The target is a nuclear transport factor 2 family protein from Streptomyces.

Target sequence: MGRNTETLQRFLALIESGAIEEALRLMDPEVVIHEAESLPYSGDFHGPEGFIRLAETVFGLATLSLSDVRLLEDGDTVISRSKAKFTARATGRVLETEVVELYTFRDARIIEIDAFYKDTHAVVEILRP

Starting minibinder sequence: SEEEEAEIEALFAERIALLEEYAEAVEAGASFEAKFRIIAKILRIILKLEDFDLSEEQEEELAELREIIRDALAELMAEYREQ

All structures and binding outcomes described here are computational predictions, not measurements.

## Variant 1: Phe36 to Tyr

Here, mutating the binder's phenylalanine 36 to tyrosine sharply lowers predicted binding. In the starting design, this helix 2 residue rests against target Ile20, Ala55, Glu56 and Phe59, whereas the variant cannot be placed reliably on the target. Tyrosine adds only a hydroxyl, which suggests that this largely nonpolar site lacks either the room or a hydrogen-bonding partner for it. The starting design remains the parent.

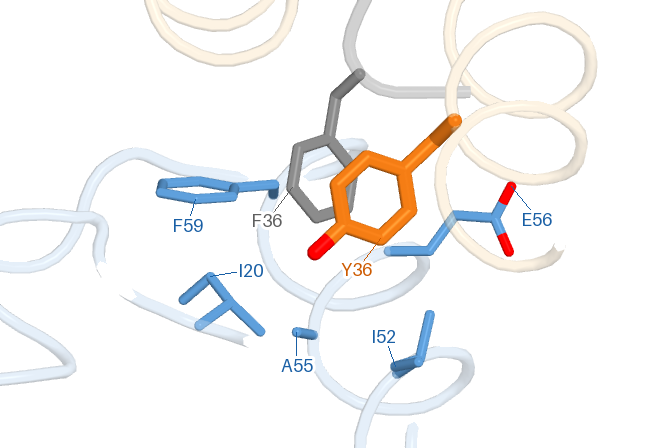
Phenylalanine 36 (gray) to tyrosine (orange), with target Ile20, Ile52, Ala55, Glu56 and Phe59 in blue. Only one of the repeated predictions is pictured each time, with dashes for its possible hydrogen bonds; the text follows the consensus of the predictions, so the two can differ.

## Variant 2: Glu33 to Pro

Binding is evaluated for glutamate 33 to proline, which is predicted to help. Glu33, in helix 2, forms a salt bridge with target Arg89; proline gives up the charge pairing but still lies against Arg89 and also reaches target Gly60. Elsewhere, binder Arg70 gains a salt bridge to target Glu22, and binder Tyr80 loses contact with Arg89. Proline is often tolerated at the start of a helix, and its rigid ring may steady this end while fitting the target closely. This variant becomes the parent.

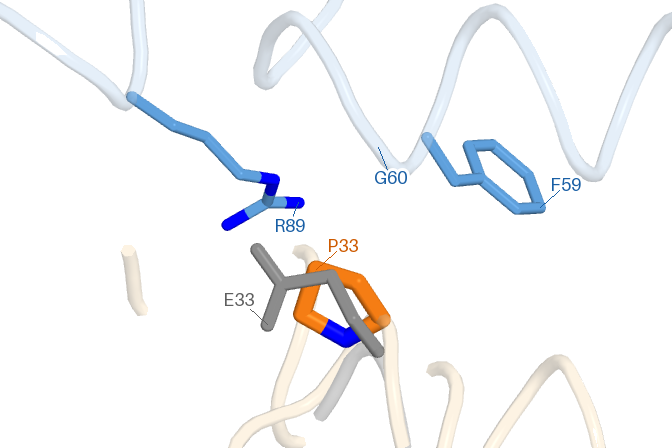
Glutamate 33 to proline, with target Phe59, Gly60 and Arg89.

## Variant 3: Phe52 to Met

For phenylalanine 52 to methionine, the prediction is essentially no difference. The position lies in a binder loop, and neither side chain makes a persistent contact with the target. Exchanging one hydrophobic residue for another here presumably leaves the interface undisturbed, and the parent is kept.

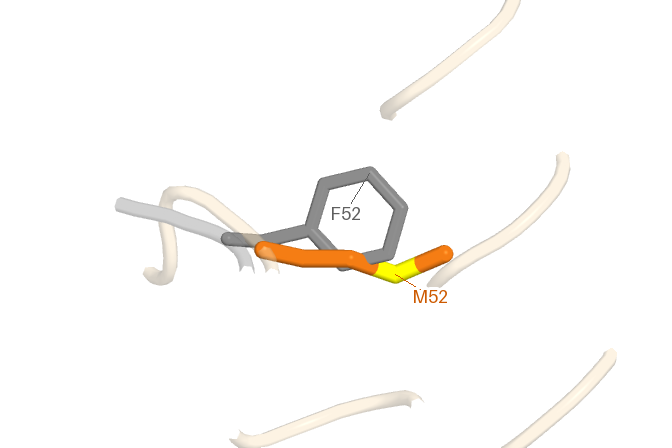
Phenylalanine 52 to methionine, with no target residue near enough to be shown.

## Variant 4: Arg37 to His

Here arginine 37 to histidine keeps predicted binding steady. From helix 2, the arginine only grazes target Glu56, while the histidine forms a hydrogen bond to it. The new bond may merely replace interactions with water, or offset the loss of arginine's attraction to an acidic residue. The mutation is not carried forward.

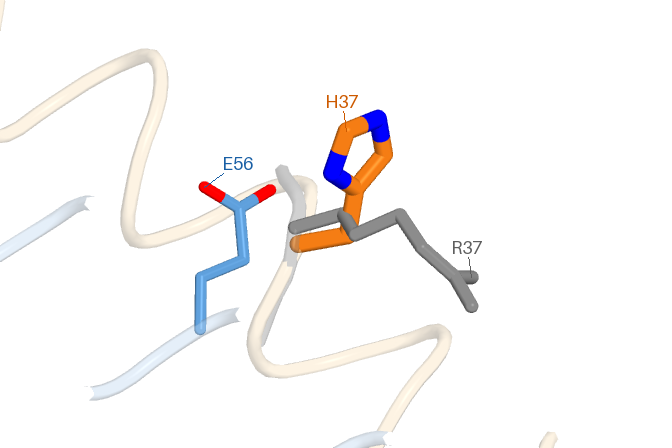
Arginine 37 to histidine, beside target Glu56.

## Variant 5: Phe36 to Ala

Evaluation of phenylalanine 36 to alanine predicts severe harm to binding. A methyl group cannot span the surface that the ring covers on target Ile20, Ala55, Glu56 and Phe59, and no dependable binding arrangement emerges. The likely cause is a gap in the hydrophobic packing of the interface. The parent keeps Phe36.

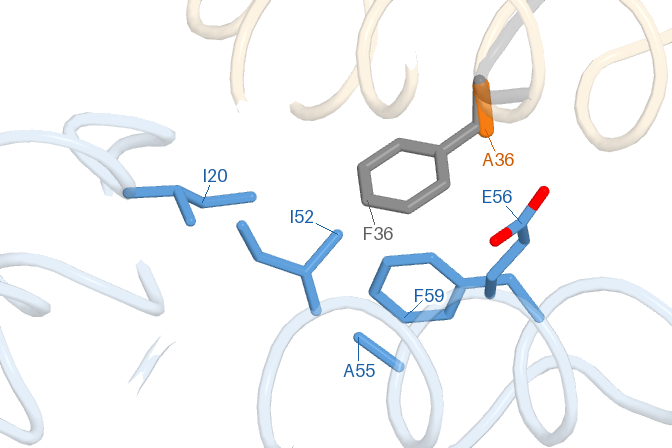
Phenylalanine 36 to alanine, with the variant overlaid on the parent's pose, among target Ile20, Ile52, Ala55, Glu56 and Phe59.

## Variant 6: Tyr80 to Phe

For tyrosine 80 to phenylalanine, the computed verdict is worse binding. Tyr80, in helix 3, lies against target Phe59, Thr63 and Leu64 and hydrogen-bonds to the Leu64 backbone. Phenylalanine preserves the contacts with Phe59 and Thr63 but no longer engages Leu64. Since the side chains differ only by the hydroxyl, its bond to the target strand appears to be worth keeping, and Tyr80 stays.

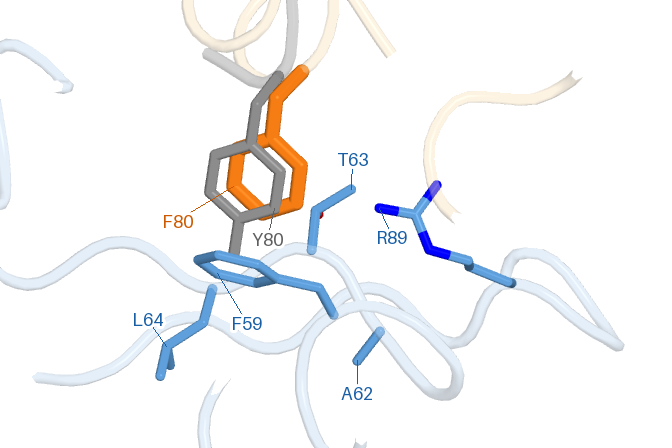
Tyrosine 80 to phenylalanine, with target Phe59, Ala62, Thr63, Leu64 and Arg89.

## Variant 7: Glu50 to Thr

Here glutamate 50 to threonine raises predicted binding. Glu50, in helix 2, holds a negative charge close to that of target Glu21. The shorter, neutral threonine makes no lasting target contact, but binder Ile46 now settles against Glu21. The gain plausibly comes from relieving repulsion and allowing closer packing nearby, so a residue need not touch the target to be an improvement. This variant, carrying Pro33 and Thr50, becomes the parent.

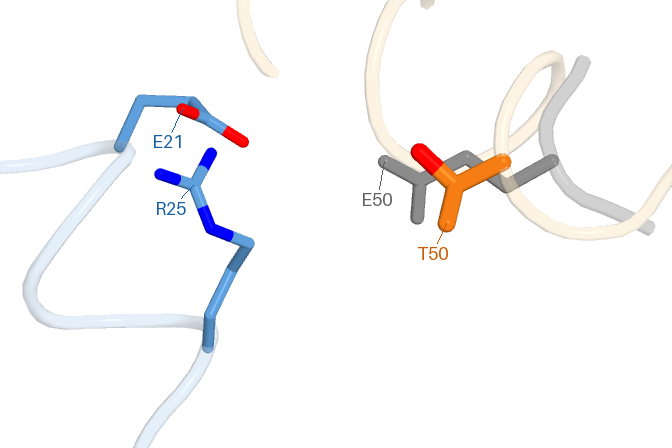
Glutamate 50 to threonine, with target Glu21 and Arg25.

## Variant 8: Arg70 to Trp

Binding is modelled for arginine 70 to tryptophan, which hurts it greatly. In the current parent, this helix 3 arginine only brushes target Glu22. Tryptophan instead meets target Ala19, and binder Leu47 picks up target Leu24, but binder Leu43 and Arg44 lose their packing against target Glu21 and Ile52, respectively. The bulky indole may shift how helix 2 sits, and removing a positive charge near acidic residues could add to the cost. The parent is unchanged.

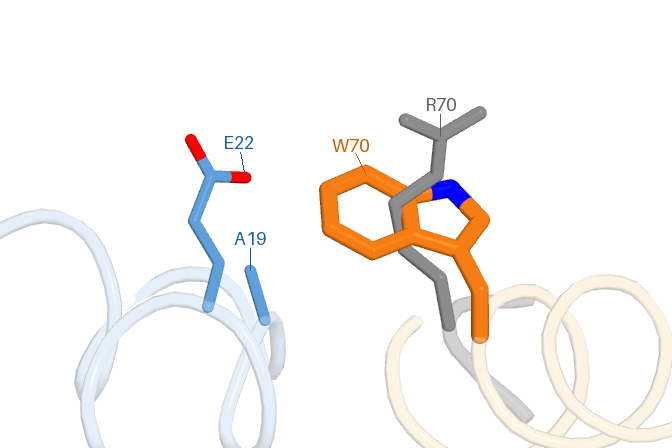
Arginine 70 to tryptophan, with target Ala19 and Glu22.

## Variant 9: Leu47 to Gln

For leucine 47 to glutamine, the prediction is weaker binding. Leu47, in helix 2, sits against target Pro48 and Glu49. Glutamine keeps Pro48 and trades Glu49 for target Leu24, while binder Ala40 loses touch with target Glu56. A polar amide is probably a poorer match than leucine for the hydrocarbon surface around Pro48. Leucine is retained.

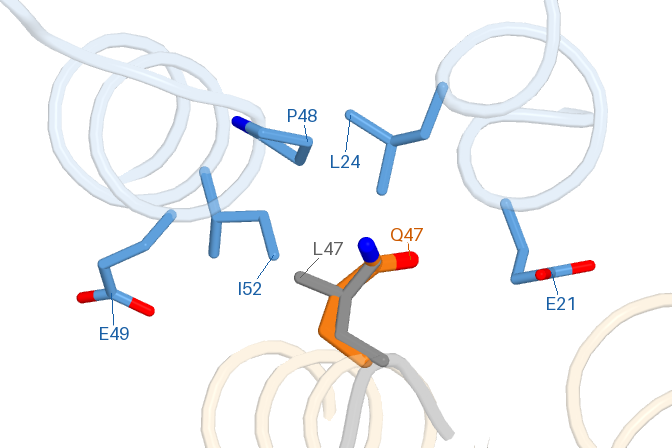
Leucine 47 to glutamine, with target Glu21, Leu24, Pro48, Glu49 and Ile52.

## Variant 10: Phe36 to Glu

Here phenylalanine 36 to glutamate lowers modelled binding drastically. The ring's packing against target Ile20, Ala55, Glu56 and Phe59 gives way to a complex too uncertain to interpret. In the parent's arrangement, the carboxylate would be buried among nonpolar groups and close to the like charge of Glu56, which would probably compound the loss of the ring. The variant is discarded.

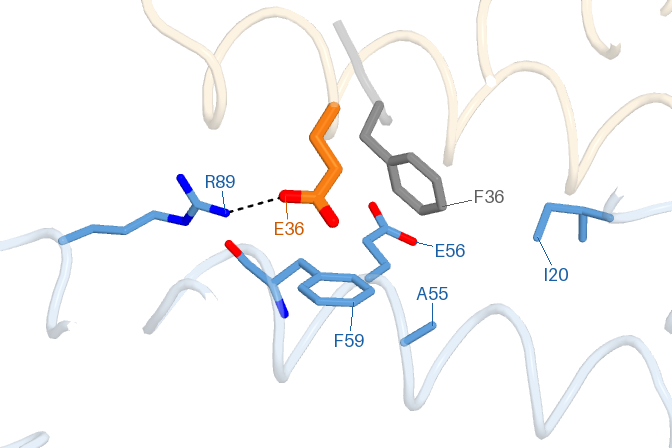
Phenylalanine 36 to glutamate, with target Ile20, Ala55, Glu56, Phe59 and Arg89.

## Variant 11: Arg66 to Gln

For arginine 66 to glutamine, the computed result is about the same binding. Arg66, in helix 3, forms a salt bridge with target Glu21 but also lies near the positive charge of target Arg25. Glutamine stays against Glu21 and hydrogen-bonds to it. An attraction and a repulsion disappear together and may roughly cancel. The parent keeps Arg66.

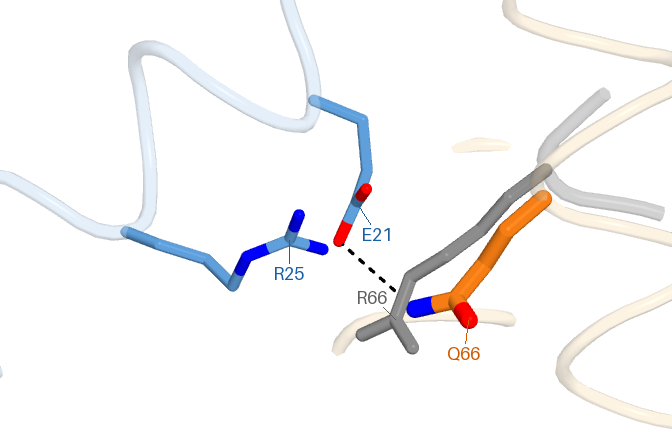
Arginine 66 to glutamine, with target Glu21 and Arg25.

## Variant 12: Phe36 to Thr

Binding is evaluated for phenylalanine 36 to threonine, which is expected to hurt badly. Small, branched and partly polar, threonine is unlikely to reproduce the ring's contacts with target Ile20, Ala55, Glu56 and Phe59, and the binder again finds no well-defined position. Together with tyrosine, alanine and glutamate, it suggests that the site requires both the size and the nonpolar character of phenylalanine, which stays in the parent.

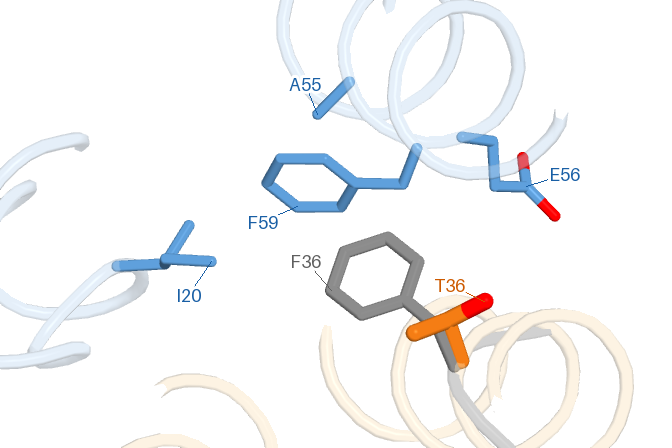
Phenylalanine 36 to threonine, with the variant overlaid on the parent's pose, among target Ile20, Ala55, Glu56 and Phe59.

## Variant 13: Leu43 to Arg

For leucine 43 to arginine, the prediction is far worse binding. Leu43, in helix 2, nestles against target Glu21 and Ile52. With arginine the binder docks differently, and the new side chain hydrogen-bonds to the backbone of target Ala115 and lies against target Phe116. These contacts are best read as a sign of displacement: the original site probably cannot house a long, charged side chain, even with Glu21 nearby. The parent stands.

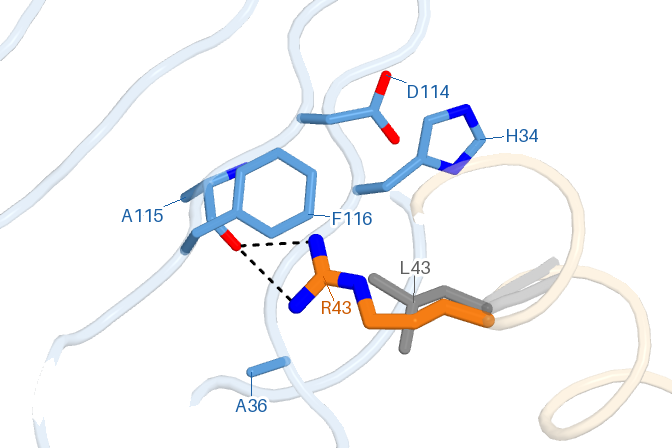
Leucine 43 to arginine, with the parent overlaid on the new pose, near target His34, Ala36, Asp114, Ala115 and Phe116.

## Variant 14: Met77 to Phe

Here methionine 77 to phenylalanine raises computed binding. Met77, in helix 3, contacts target Gly18 and Phe59; phenylalanine keeps these and extends to target Ser17 and Ile20. Packing around Ile20 also rearranges, with binder Leu43 gaining the contact and binder Phe36 losing it. Because glycine has no side chain, it can leave room for a flat ring, which may cover this patch better than flexible methionine does. Phe77 joins Pro33 and Thr50 in the new parent.

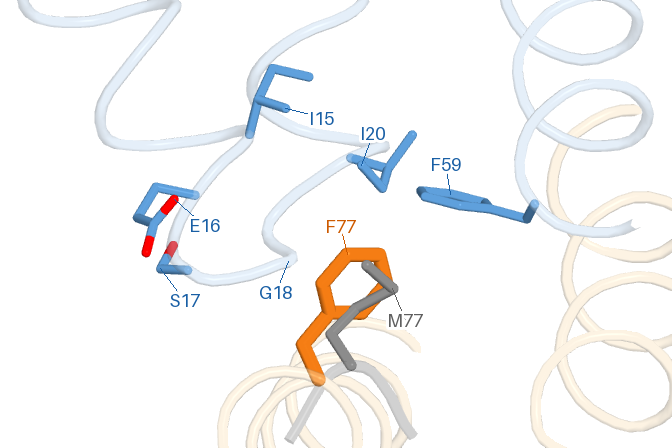
Methionine 77 to phenylalanine, with target Ile15, Glu16, Ser17, Gly18, Ile20 and Phe59.

## Variant 15: Arg37 to Lys

Binding is modelled for arginine 37 to lysine, which neither helps nor hurts appreciably. Both side chains are positive, and both make only glancing contact with target Glu56. Taken with the histidine result, this suggests a tolerant position at the rim of the interface. Arg37 is retained.

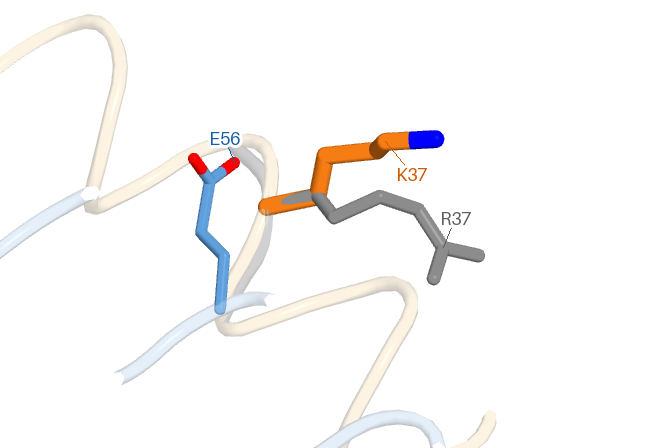
Arginine 37 to lysine, beside target Glu56.

## Variant 16: Leu47 to Gln alongside Phe77

For leucine 47 to glutamine, now made in the parent carrying Phe77, the prediction is again worse binding. Leucine here touches target Pro48, Glu49 and Ile52, whereas glutamine keeps only Pro48. A loss in both backgrounds strengthens the inference that this patch prefers a nonpolar side chain, and the mutation is not kept.

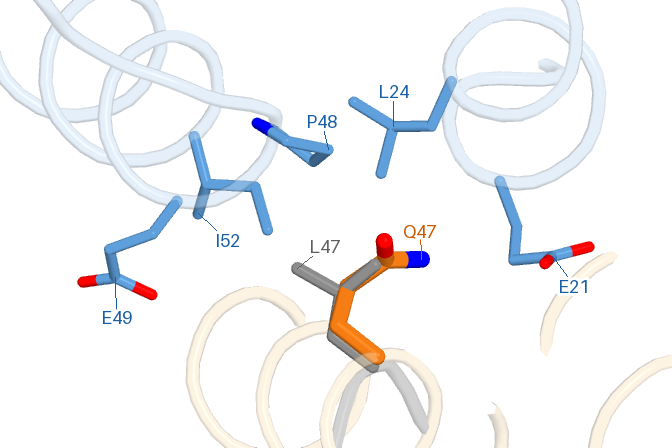
Leucine 47 to glutamine, shown among target Glu21, Leu24, Pro48, Glu49 and Ile52.

## The resulting design and the target's preferences

The best design combines glutamate 33 to proline, glutamate 50 to threonine and methionine 77 to phenylalanine. It is predicted to bind far better than the starting design, and its interface is modelled with confidence.

Final minibinder sequence: SEEEEAEIEALFAERIALLEEYAEAVEAGASFPAKFRIIAKILRIILKLTDFDLSEEQEEELAELREIIRDALAELFAEYREQ

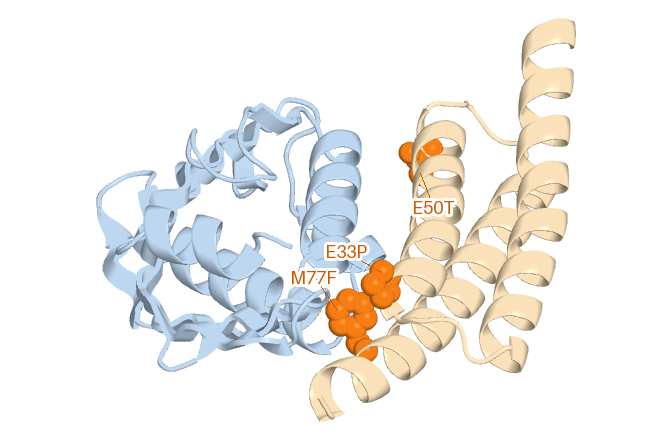
The final complex, with the target in pale blue, the binder in pale orange and the side chains that differ from the start as orange spheres.

The predictions favor a binder whose helices 2 and 3 present a hydrophobic face to the target surface around Ile20, Ile52 and Phe59. On the binder, this means phenylalanine at 36, where every substitution tried is very costly, leucines at 43 and 47, and an aromatic ring at 77 over target Gly18. Proline is preferred to glutamate at 33, and tyrosine to phenylalanine at 80, probably for its hydrogen bond to the backbone of target Leu64. Binder Phe32 and Leu73 add packing, and binder Arg44 forms salt bridges with target Glu49 and Glu56, although no variant tests these positions.

At the rim, the predictions favor a neutral residue over an acidic one at binder position 50, near target Glu21, while binder positions 37 and 66 accept the polar alternatives tried. They argue against shrinking the side chain at binder position 36, introducing polar or charged groups at 36, 43 or 47, removing the hydroxyl at 80, and replacing the arginine at 70 with bulky tryptophan.